# A nanobody against an acidic, loop-rich surface of a cupin

A surface made largely of loops and crowded with carboxylates is awkward to bind. Its charges are comfortable in water, and a partner that covers them has to replace the hydrogen bonds it takes away. That was the problem posed by this site on a cupin from the Terrabacteria group.

Target sequence: MYVIGWISQVSTGRCSMGPPVADRPFVITPKAAPTEDYSEDGTGAVVKHDLIARQVAPPNFAMRLFDIAPGEHTPYHQHPWEHEVFIVEGSGELRTIDTPQPFSTGEAVYVPPNTMHQFRNTGRNRLKFICVIPNSGDC

Starting nanobody: DVQLQASGGGSVQAGGSLRLSCVASQNISGMYYIGWYRQVPGSQRERVALIPDDEPKYAGSVEGRFTISRDNAKNSIYLQMNNLKPEDSAVYYCRAMGDHAYWGQGTQVTVSS

All structures and binding outcomes here were computed, not measured. Numbering is sequential along each chain and follows no antibody scheme.

In the starting model, the binder's Tyr33, Tyr37, Arg47, Leu50 and Lys57 gathered around target Glu40. CDR3 ran along target residues 36 to 39 and reached toward the target's C-terminus. Each trial was built on the best design so far, called the reference, and compared with it.

## CDR3 and the edge of CDR2

With Asp99Pro, the first substitution, the binder was predicted to bind the target more readily. Asp99 had made a backbone hydrogen bond to target Tyr38 and rested against Trp81. Proline kept that bond, added one to target Lys48, and lay against the target's tail from Gly137 to Cys139. Stiffening the loop may have helped, as may removing a charge near an acidic tail. Pro99 was carried forward.

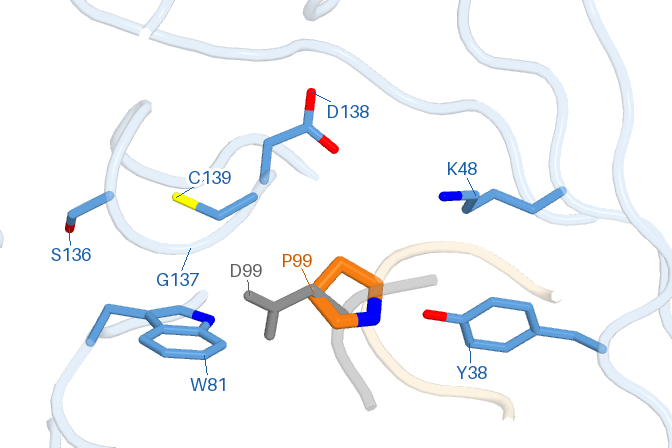
Asp99Pro near target Tyr38, Lys48, Trp81 and Asp138, with the old side chain gray, the new one orange and target residues blue. Here and below, any dashes link polar atoms that lie close in one sampled model; the description keeps to bonds found in a majority of the models.

When it came to Asp54Glu together with Ala101Val, predicted binding got better. In CDR2, Asp54 had lacked a lasting contact, whereas the longer glutamate reached target Tyr76 and formed a salt bridge with the target's Arg95. Val101 kept alanine's backbone hydrogen bond to target Glu36 and added packing against Glu36 and Tyr38. Binder Tyr33 also gained a bond to the backbone of target Tyr76. Either substitution could account for the improvement, and both entered the reference.

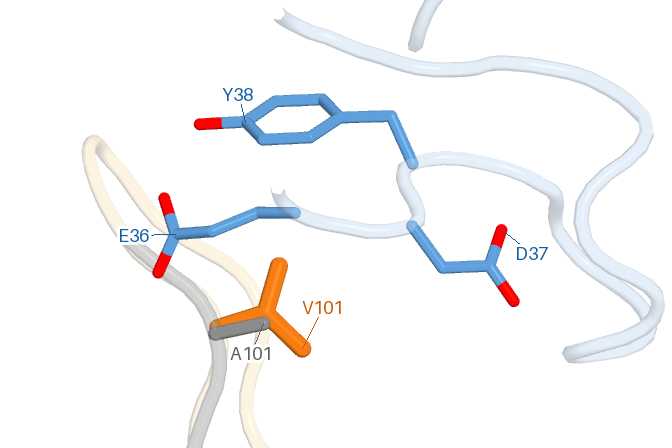
Ala101Val beside target Glu36, Asp37 and Tyr38.

As a result of Arg95Gly in the binder, much of the predicted affinity was lost. The arginine had hydrogen-bonded to the backbone of target Asp37 and Ser39, and without it the nanobody could not be placed reliably. This suggested that it anchored the acidic segment, although glycine might also have loosened the base of CDR3.

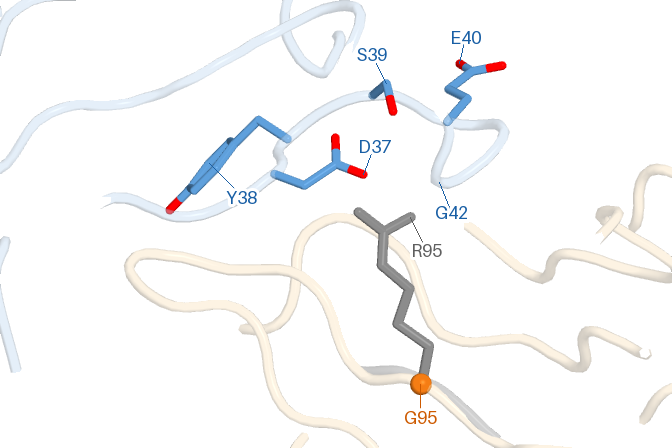
Arg95Gly laid onto the reference pose, with target Asp37, Tyr38, Ser39 and Glu40.

Met97Leu yielded a binder predicted to be about equivalent to the reference. Methionine had touched target Tyr38 and Pro75, while leucine touched only Tyr38. The reach to Pro75 therefore seemed dispensable, but with nothing gained, Met97 stayed.

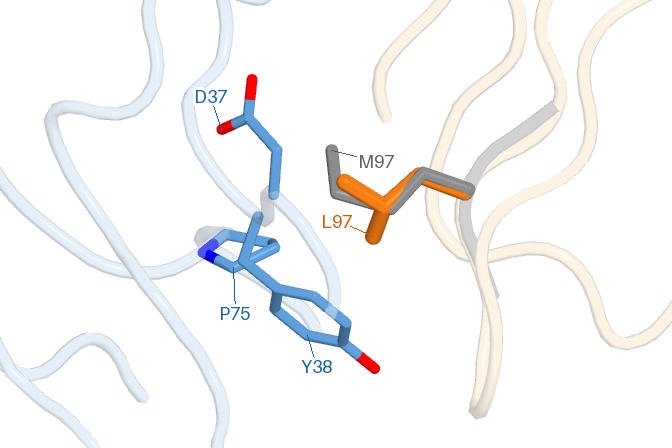
Met97Leu with target Asp37, Tyr38 and Pro75.

Applied to the reference, Tyr102Phe was essentially neutral for modelled binding. The tyrosine had only grazed target Arg54, and phenylalanine had no consistent partner. The hydroxyl apparently mattered little at this peripheral position, and the reference was unchanged.

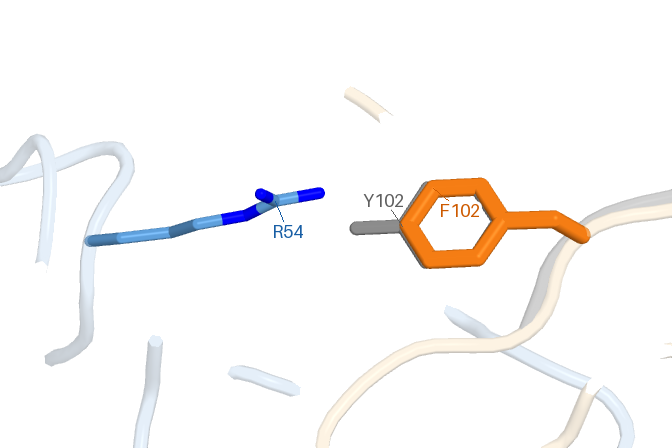
Tyr102Phe and target Arg54.

What the reversion Pro99Asp did to predicted binding was reduce it. Aspartate formed salt bridges with target Lys48 and Arg64, but it lost the backbone bond to Tyr38 and sat close to the like charge of Asp138. Elsewhere, binder Glu54 lost its contacts and binder His100 its bond to the Asp138 backbone. The new salt bridges evidently did not cover these costs, and Pro99 was retained.

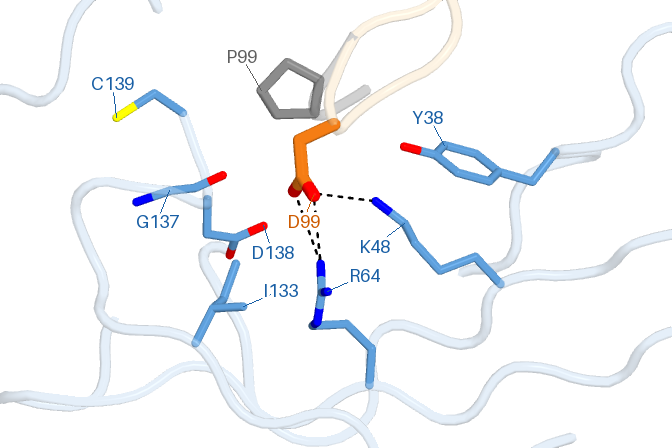
Pro99Asp among target Tyr38, Lys48, Arg64 and Asp138.

Carrying Val101Glu, the binder was expected to bind far less readily. Valine had lain against target Glu36 and Tyr38, and the variant gave no dependable complex to inspect. Forcing a carboxylate into a close-packed spot beside Glu36 was a likely cause.

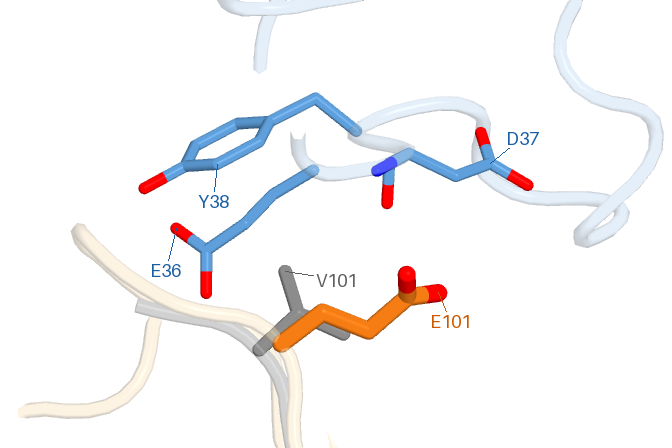
Val101Glu superimposed on the reference pose, with target Glu36, Asp37 and Tyr38.

As for Glu54Gln combined with Val101Lys, computed binding got far worse. Again no trustworthy placement emerged. Lysine might seem a natural partner for target Glu36, but it may have been a poor replacement for valine's compact nonpolar surface. Glutamine, meanwhile, could not sustain a salt bridge to the target's Arg95. The two effects could not be separated, and neither substitution was kept.

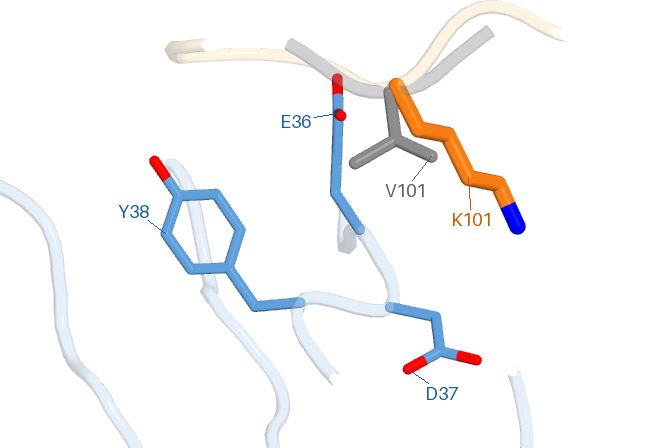
Val101Lys with target Glu36, Asp37 and Tyr38.

His100Tyr produced a binder roughly level with the reference in predicted affinity. Histidine had hydrogen-bonded to target Glu36, Arg54 and Asp138. Tyrosine still lay against those residues and also met Cys139, but it bonded only to Asp138. Broader packing may have offset the lost polar contacts. His100 remained.

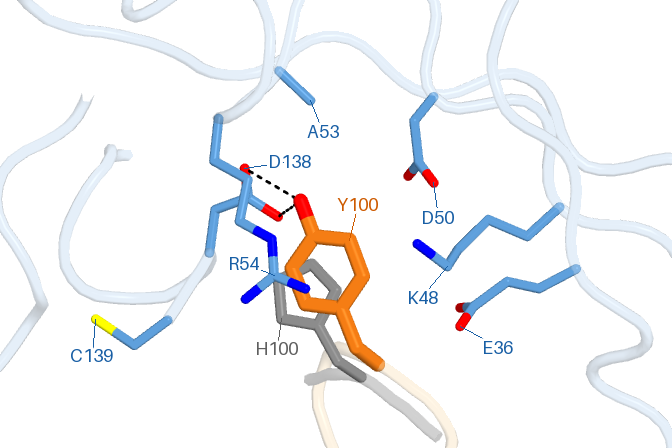
His100Tyr among target Glu36, Arg54, Asp138 and Cys139.

## CDR2 and the residues around target Glu40

Introduced into the reference, Leu50His disfavored binding in the model. Leucine had packed against target Glu40, whereas histidine found no stable contact. Several binder side chains picked up bonds to the Glu40 backbone, but binder Arg47 lost its salt bridge to that residue, and Tyr33 let go of target Pro75 and Tyr76. Leucine, which was retained, seemed to help hold its neighbors in position.

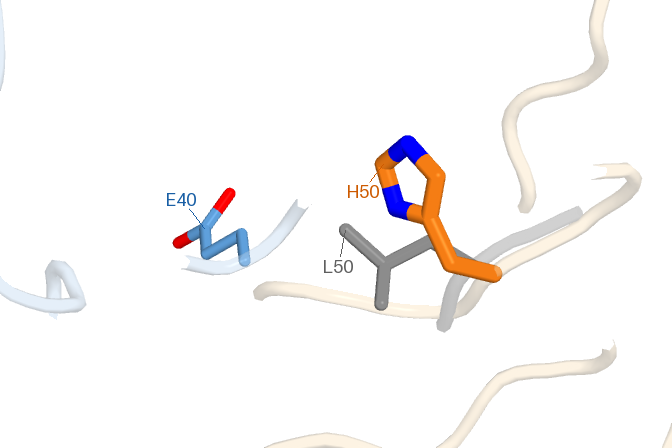
Leu50His and target Glu40.

The effect of Asp53Val on predicted binding was to improve it. Aspartate had only brushed target Tyr76, His77, Gln78 and Met116, while valine settled against Met116. Binder His100 also gained a backbone bond to target Tyr38, though Glu54 and Pro99 each shed some packing. The benefit could have come from the nonpolar contact or from removing a carboxylate that had no partner. Val53 joined the reference.

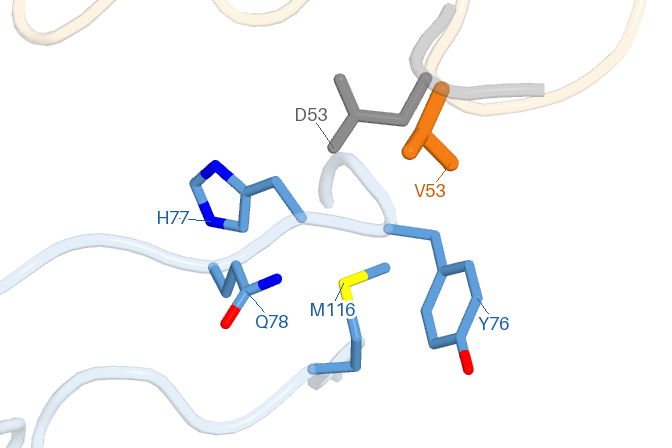
Asp53Val facing target Tyr76, His77, Gln78 and Met116.

With Arg95Asn in the binder, predicted affinity fell sharply. As with glycine, no convincing complex was obtained. Asparagine can donate hydrogen bonds, but it is neutral and was probably too short to reach the backbone of target Asp37 and Ser39 as arginine had.

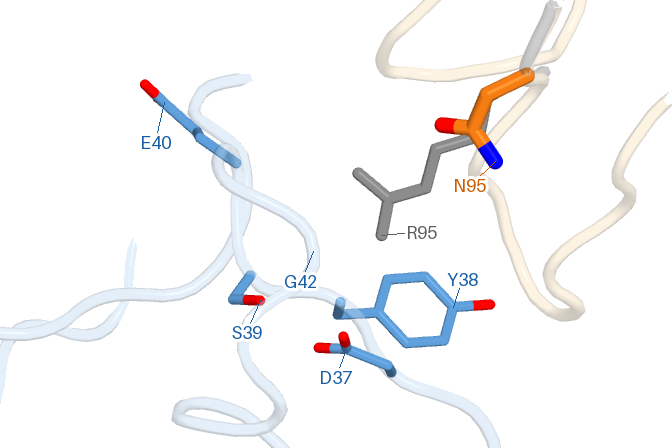
Arg95Asn laid onto the reference pose, with target Asp37, Tyr38, Ser39 and Glu40.

Arg95Lys and Gly98Asp, applied together, yielded a binder predicted to be much looser. Lysine kept the positive charge but bonded to the backbone of target Ser39 and Glu40, leaving Asp37. Asp98 traded glycine's backbone bond to target Tyr38 for side-chain bonds to Tyr38 and His77, and binder Tyr33, Glu54 and His100 each lost a polar contact. The result fitted a specific need for arginine, but the added bulk and charge at 98 could equally have been responsible. Both were discarded.

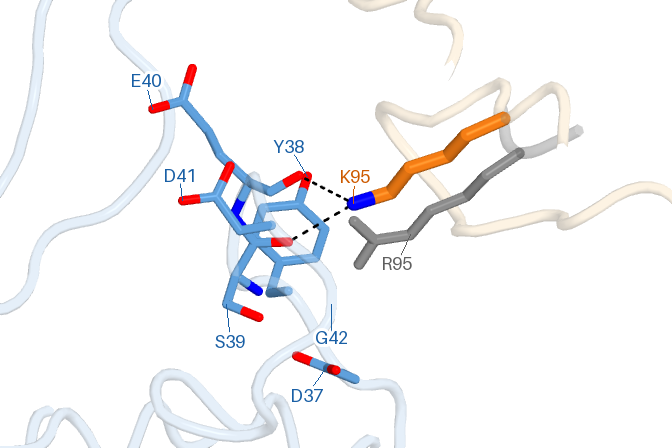
Arg95Lys along target Asp37 to Gly42.

Leu50Tyr, made in the reference, was unfavorable for computed binding. Like histidine, tyrosine failed to keep leucine's contact with target Glu40, and binder Tyr33 again left target Pro75 and Tyr76. This time binder Arg47 lost its salt bridge to target Asp41. Similar disturbances from two different rings suggested that the position suited leucine's aliphatic shape, and Leu50 stayed.

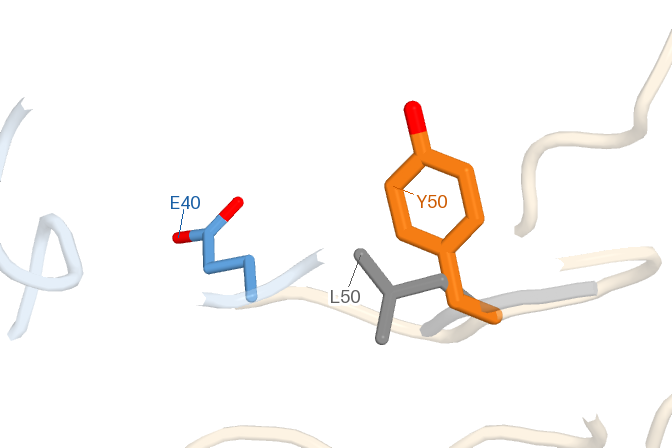
Leu50Tyr and target Glu40.

What Val53Asn did to predicted binding was essentially nothing. Asparagine gave up the packing against target Met116 and merely skimmed the patch, as aspartate had, while binder Glu54 regained its contact with target Tyr76. Since a neutral amide did about as well as valine, the earlier gain probably owed more to losing the negative charge than to hydrophobic contact. Val53 was kept.

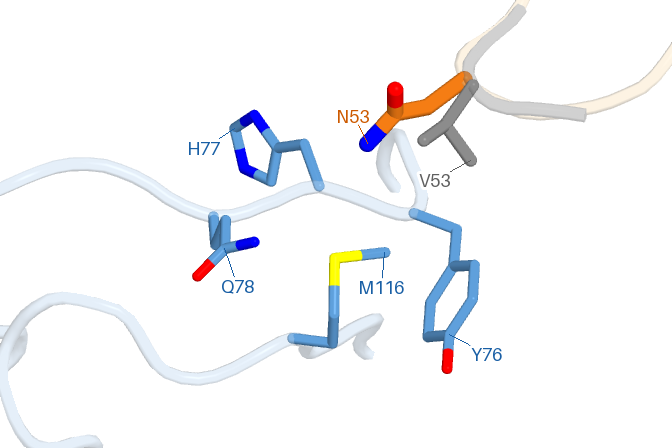
Val53Asn facing target Tyr76, His77, Gln78 and Met116.

## The whole interface

The best design carried Asp53Val, Asp54Glu, Asp99Pro and Ala101Val. Its interface was modelled with confidence, and it was predicted to bind far better than the starting nanobody.

Final sequence: DVQLQASGGGSVQAGGSLRLSCVASQNISGMYYIGWYRQVPGSQRERVALIPVEEPKYAGSVEGRFTISRDNAKNSIYLQMNNLKPEDSAVYYCRAMGPHVYWGQGTQVTVSS

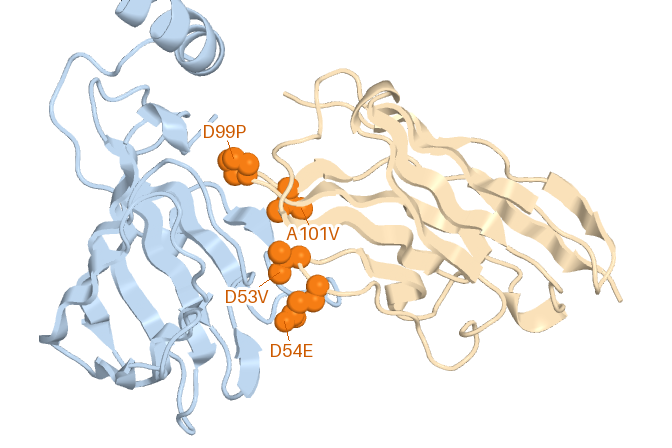
The final complex, with the target pale blue, the binder pale orange and the side chains that differ from the start as orange spheres.

The predictions favored a binder that gripped target Glu36 to Asp41 through both backbone and side chains. Binder Arg95 appeared central, since every variant lacking it fared far worse. Along CDR3, Gly98, Pro99, His100 and Val101 supplied backbone hydrogen bonds, with proline preferred over aspartate at 99 and a small nonpolar side chain favored at 101. Around target Glu40, Leu50 was preferred to either ring. The neighboring Arg47 and Lys57 provided salt bridges, though neither was varied.

In CDR2, the models favored an uncharged residue at 53 and accommodated glutamate at 54, whose own contribution was never isolated. Positions 97, 100 and 102 tolerated the similar side chains tried there. The predictions argued against shortening binder Arg95, putting a ring at 50, or placing a carboxylate at 53, 99 or 101. They gave no assurance, either, that simply adding positive charge would help on this acidic surface.